A binder to this site on the bacterial hydrogenase maturation protease had to solve a mixed chemical problem: covering a largely helical patch of phenylalanines and leucines while accommodating the charged side chains around it. All structures and effects on binding described here were computed by a predictive model, and none was measured.

The target sequence was: MPKKLAVIGIGNTLRRDDGIGIVVLESLLKLYKREDIDYFNFGSASFDLLHRIKNYHNVLLIDGINAGFGVGELKINELKDIEYKLDSSFASTHEFNLKSIFEFSKKLGIKTKIYLAGIQVEDTSFGEGTSETLAQKKEDILKEIVKFIDKTFP

The starting design, a 94-residue minibinder, was: SRFERLVEEAFNDIFEAASKGEDAEESGRRLAEKYIEEVVEILGRGELRDLRNELLELAVEKGKNEKERFAIMKGIYFFMKFLIQLYDEIMARR

The binder met the target through its third and fourth helices. Each mutant was built on the best design so far and compared with it, and mutations were carried forward only where stated.

The first mutant, M73V+Y77L, altered two residues of helix 4. Both had rested against target Phe47 and Phe104, with Met73 also reaching Lys107 and Leu108, and Tyr77 reaching Phe96. The pair was expected to hurt binding. No reliable binding geometry emerged, and although the smaller side chains may have left the aromatic patch poorly covered, their effects could not be separated.

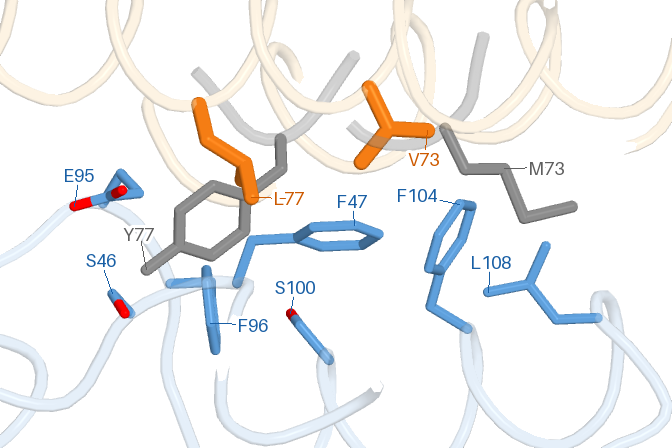
M73V+Y77L near target Phe47, Phe96, Phe104 and Leu108, with old side chains in gray, new ones in orange and target residues in blue. Throughout, dashed lines are the polar contacts of just the one model drawn; the description keeps to bonds found in a majority of the models.

F70Q+K74T replaced binder Phe70, which lay against target Phe47, Leu50, His51 and Leu108, and binder Lys74, which touched Phe47 and formed a salt bridge with Asp48. This was expected to hurt greatly, and the binder could not be placed with confidence. Removing a nonpolar ring and a complementary charge together probably cost too much.

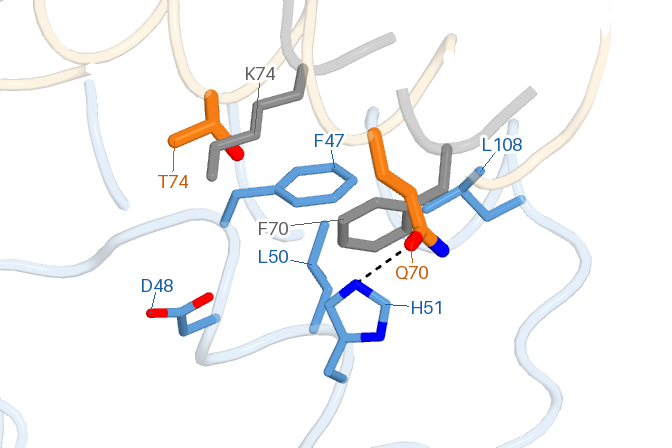
F70Q+K74T beside target Phe47, Asp48, Leu50, His51 and Leu108.

Y77W exchanged the tyrosine lying among target Phe47, Phe96 and Phe104 for tryptophan. The mutation was expected to help greatly and was carried forward. Trp77 kept those partners and added target Ser46, Ser100 and Ile101, while binder Arg52 came to rest on Phe104. The broader indole ring seemed to fill this hollow more completely.

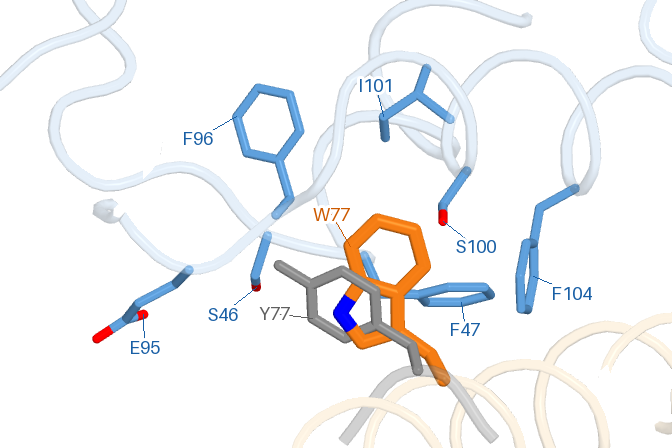
Y77W among target Ser46, Phe47, Phe96, Ser100, Ile101 and Phe104.

On helix 3, V60W replaced a valine that leaned on target Lys107. It was expected to hurt severely. Despite its size, Trp60 only grazed the lysine, suggesting that the ring found no useful place to settle.

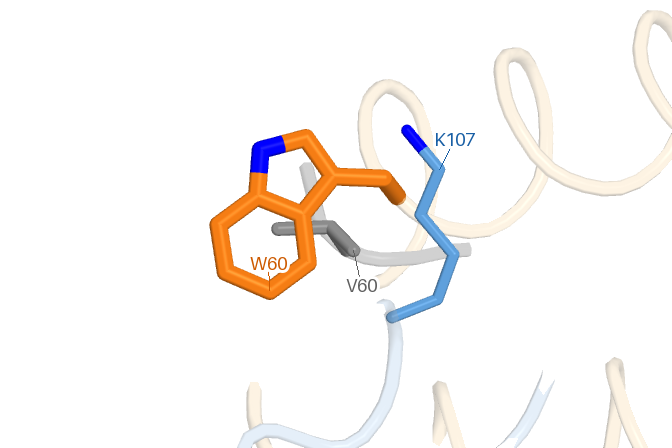
V60W next to target Lys107.

R49D reversed the charge of a helix 3 arginine that had paired with target Asp87 at the start but had no stable partner in the best design so far. Predicted binding was essentially unchanged, and the mutation was not kept. Asp49 merely brushed target Lys99, as might be expected of a peripheral position.

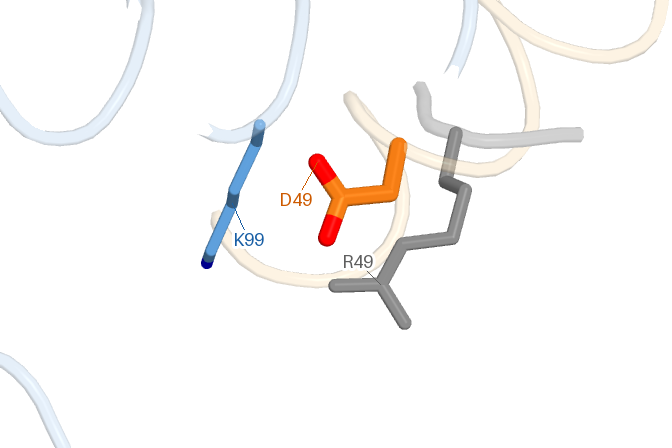
R49D next to target Lys99.

W77S put serine in place of the indole that spanned target Ser46, Phe47, Phe96, Ser100, Ile101 and Phe104. The change was expected to hurt badly, and it yielded no dependable model of the complex. A small polar side chain presumably could not replace the nonpolar surface that tryptophan had buried.

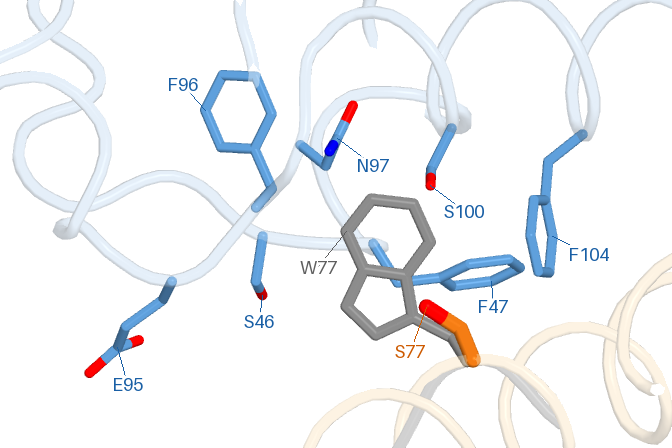
W77S laid onto the earlier design's pose, near target Phe47, Phe96, Ser100 and Phe104.

In K74L, leucine replaced the binder lysine that touched target Phe47 and paired with Asp48. This too was expected to hurt greatly, leaving the binder's placement uncertain. Lysine can lay its methylene chain along a ring while its amine reaches a carboxylate, a double role that the shorter, uncharged leucine probably could not fill.

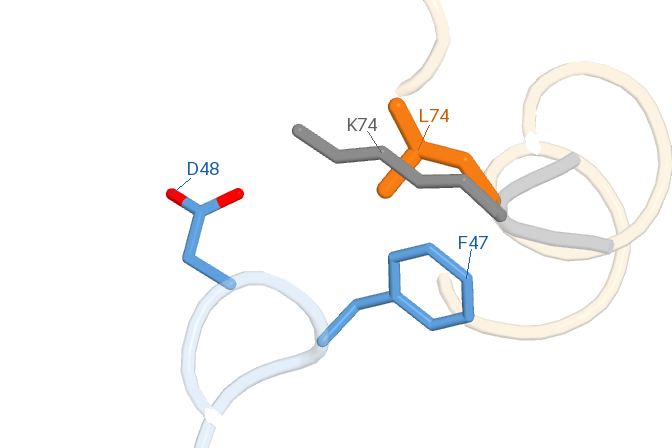
K74L beside target Phe47 and Asp48.

M73A shortened the helix 4 methionine that contacted target Phe47, Phe104, Lys107 and Leu108. It was expected to help, and this mutant became the best design so far. Ala73 retained Phe47 and Leu108, while binder Phe70 gained target Ile110 and binder Val60 drew back from Lys107. A methyl group may have let the helix seat better, even though it touched less of the target itself.

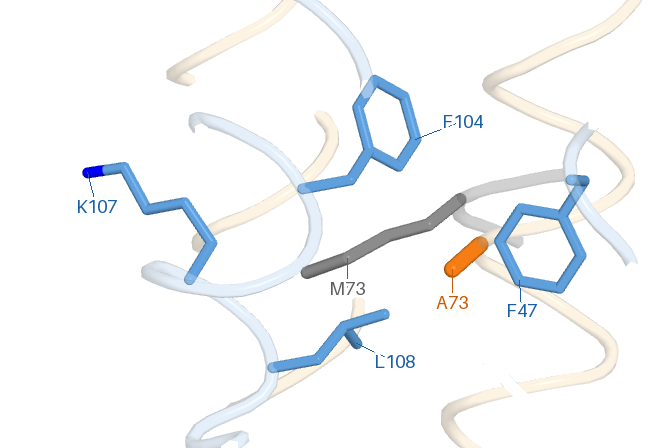
M73A facing target Phe47, Phe104, Lys107 and Leu108.

V60E+A73L changed the valine that now only skimmed target Lys107 and the alanine against Phe47 and Leu108. Together they were expected to hurt considerably. Binder Glu60 formed a salt bridge with Lys107, and Leu73 recovered the methionine's former partners. However, binder Glu66 lost its salt bridge to target Lys54, and binder Phe70 lost Leu50 and Lys54. Bulk at position 73 may have levered the neighbouring turns away, though Glu60 could also have contributed.

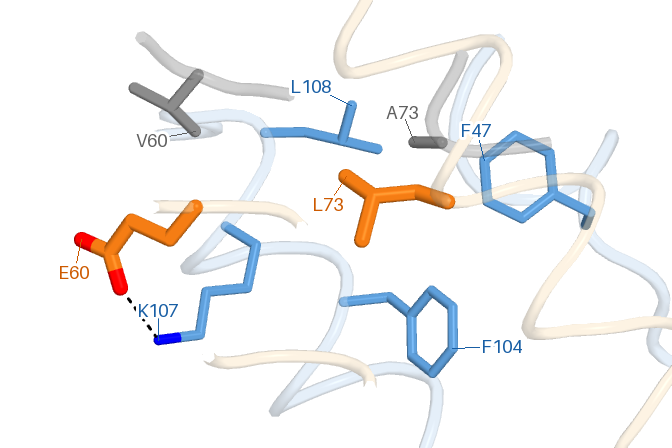
V60E+A73L near target Phe47, Phe104, Lys107 and Leu108.

K74M substituted an unbranched, neutral side chain for the lysine contacting target Phe47 and Asp48. It was expected to hurt. Met74 still lay against Phe47 but could not form the salt bridge, which suggested that the charge mattered in addition to the packing.

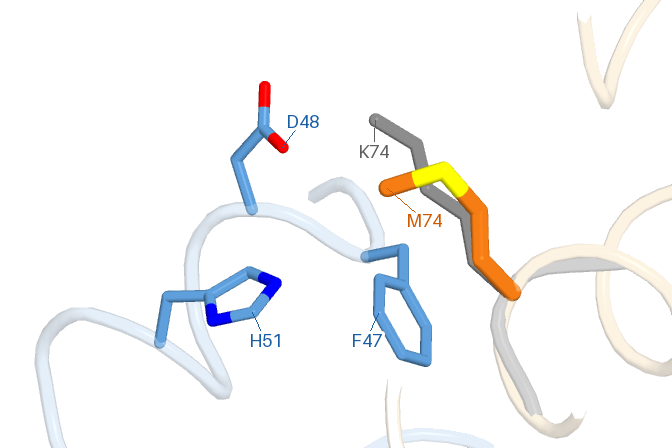
K74M beside target Phe47, Asp48 and His51.

F70L removed the binder ring that by then covered target Phe47, Leu50, His51, Lys54, Leu108 and Ile110. This mutation was also expected to hurt. Leu70 reached only His51 and Lys54, and a new contact between binder Asn53 and target Lys107 apparently did not compensate for the lost hydrophobic partners.

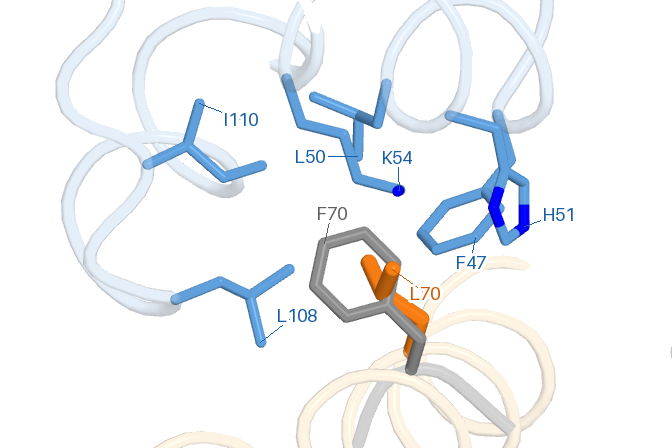
F70L among target Phe47, Leu50, His51, Lys54, Leu108 and Ile110.

R52K+F70E altered the same ring along with the helix 3 arginine that lay across target Glu103 and Phe104. The combination was expected to hurt greatly. Binder Lys52 paired with target Glu103, and binder Glu70 with target Lys54. Salt bridges must repay the cost of stripping water from their charges, and these were probably a poor exchange for nonpolar packing.

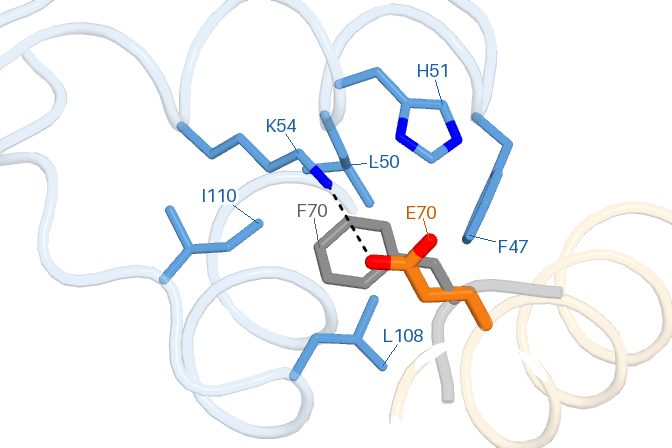
F70E among target Phe47, Leu50, His51, Lys54, Leu108 and Ile110.

L56P+A73I replaced the helix 3 leucine resting on target Phe104 and Lys107, and the alanine touching Phe47 and Leu108. This pair was expected to hurt severely. Pro56 kept the leucine's partners and Ile73 added Phe104, but binder Phe70 lost target Lys54 and Ile110, and binder Lys74 lost its bridge to Asp48. Proline, which lacks a backbone amide hydrogen, may have distorted helix 3, or isoleucine may have crowded helix 4.

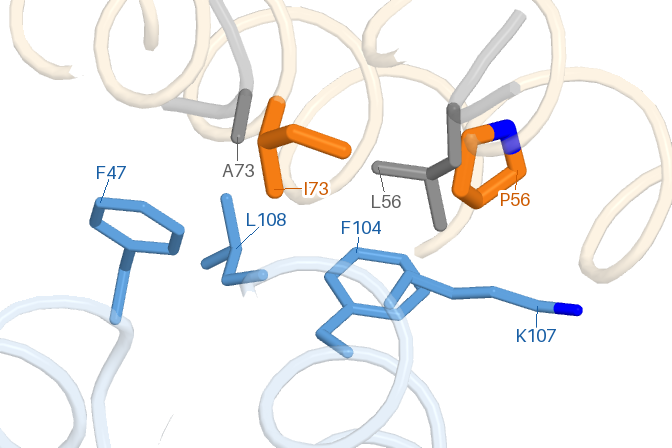
L56P+A73I facing target Phe47, Phe104, Lys107 and Leu108.

I76R introduced a charge where a helix 4 isoleucine met target Phe104. It was expected to hurt. Arg76 still touched that ring, now joined by binder Met80, but the binder shifted: its Arg52 left Phe104, and its Leu56 and Glu57 lost target Lys107. The movement may have reflected the difficulty of housing a long, charged group beside the nonpolar patch.

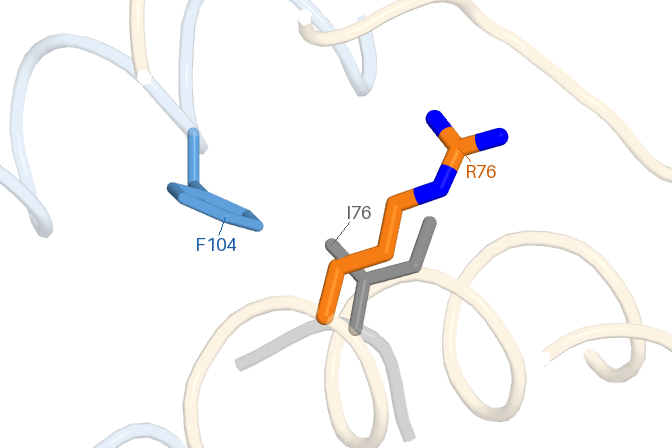
I76R next to target Phe104.

F70M placed methionine where the binder's phenylalanine lay among target Phe47, Leu50, His51, Lys54, Leu108 and Ile110. It was expected to make little difference, and Phe70 stayed. Met70 contacted Phe47, Leu50 and His51, while binder Asn53 touched target Lys107. Methionine's flexible chain reached nonpolar partners that leucine had missed, which could explain why it was tolerated.

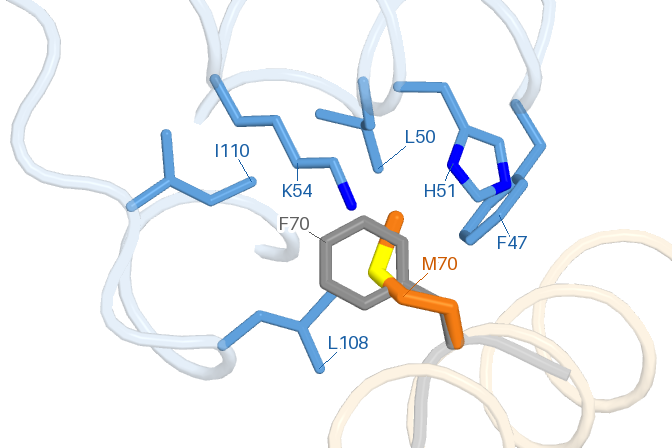
F70M among target Phe47, Leu50, His51, Lys54, Leu108 and Ile110.

A73V added two methyl groups to the binder residue facing target Phe47 and Leu108. This was expected to hurt greatly. Val73 gained Phe104 and binder Val60 regained Lys107, but binder Phe70 lost target Ile110, and binder Trp77 lost Ser46 and Ser100. As the leucine and isoleucine mutants had hinted, a branched side chain here seemed to win local contact at the expense of its aromatic neighbours.

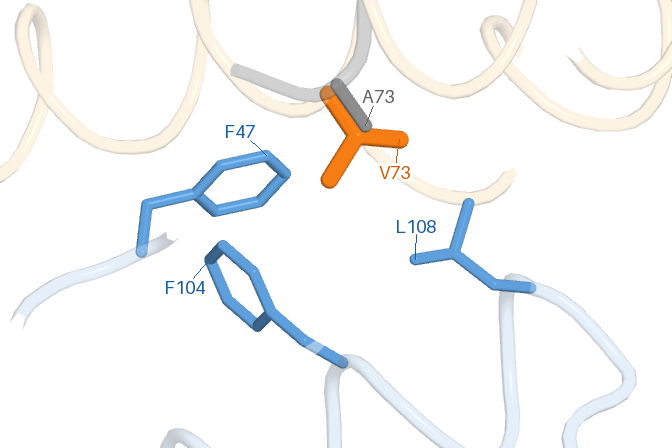
A73V facing target Phe47, Phe104 and Leu108.

L56F put an aromatic ring in place of the leucine against target Phe104 and Lys107. The substitution was expected to hurt badly. Phe56 added target Ser100, but binder Arg52 moved from target Phe104 to Phe96, and binder Phe70 lost Phe47 and Lys54. The extra volume probably disturbed the fit well beyond its own position.

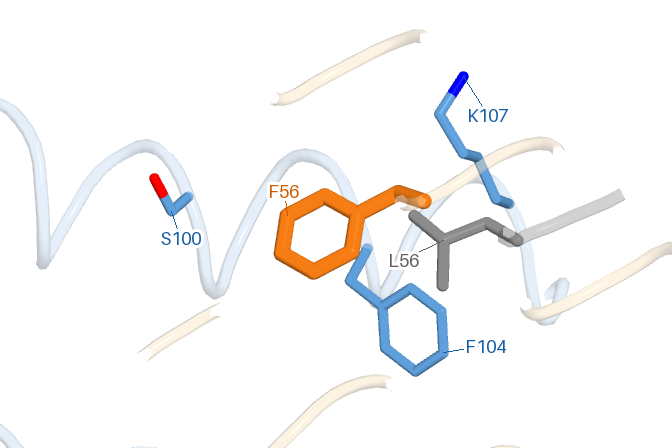
L56F beside target Ser100, Phe104 and Lys107.

E57D+R69M shortened the helix 3 glutamate paired with target Lys107 and replaced a helix 4 arginine that scarcely reached Leu108. These mutations were expected to help, and both were kept. Asp57 preserved the salt bridge, Met69 settled against Leu108, and binder Asn53 gained contact with Lys107. Better nonpolar coverage or a less mobile ion pair could have been responsible, but neither mutation was examined alone.

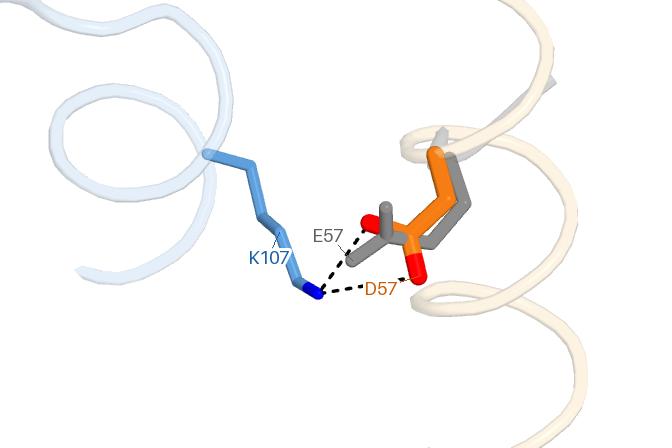
E57D next to target Lys107.

The best design overall therefore carried E57D+R69M+M73A+Y77W. Its interface was modelled with confidence, and it was predicted to bind far better than the starting design.

Its sequence was: SRFERLVEEAFNDIFEAASKGEDAEESGRRLAEKYIEEVVEILGRGELRDLRNELLDLAVEKGKNEKEMFAIAKGIWFFMKFLIQLYDEIMARR

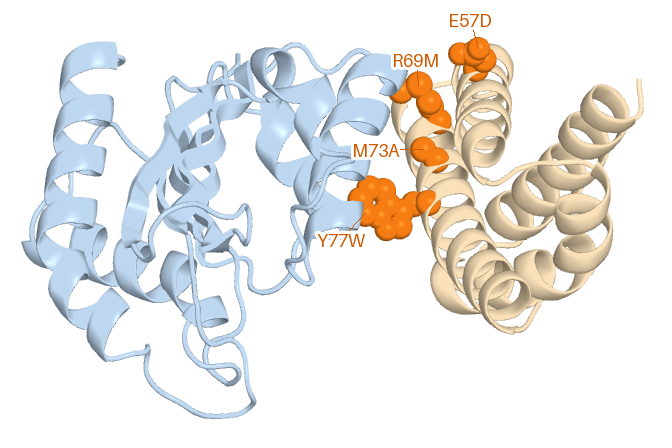
The whole final complex, with the target in pale blue, the binder in pale orange and the side chains that differ from the start as orange spheres.

Taken together, the predictions favored a binder whose helix 4 fitted closely over target Phe47, Phe104 and Leu108. That meant tryptophan at binder position 77, phenylalanine or methionine at 70, and a small alanine between them at 73. Lysine was preferred at 74, where it could both touch target Phe47 and pair with Asp48. Binder Leu56 and Ile76 supplied aliphatic cover for target Phe104, while binder Lys81 and Ile84 lay against target Phe96. Around this core, binder Arg52, Asp57 and Glu66 paired with target Glu103, Lys107 and Lys54, respectively, although the benefit of Asp57 was seen only together with Met69.

The predictions disfavored branched side chains at binder position 73, aromatic bulk at 56 or 60, arginine at 76, a neutral residue at 74 and a small one at 77. Leucine at 70 was also unfavorable, as were the double mutants that made this position polar or put proline at 56. Added contacts and salt bridges generally brought no predicted benefit when they came at the expense of the packing around binder Phe70 and Trp77.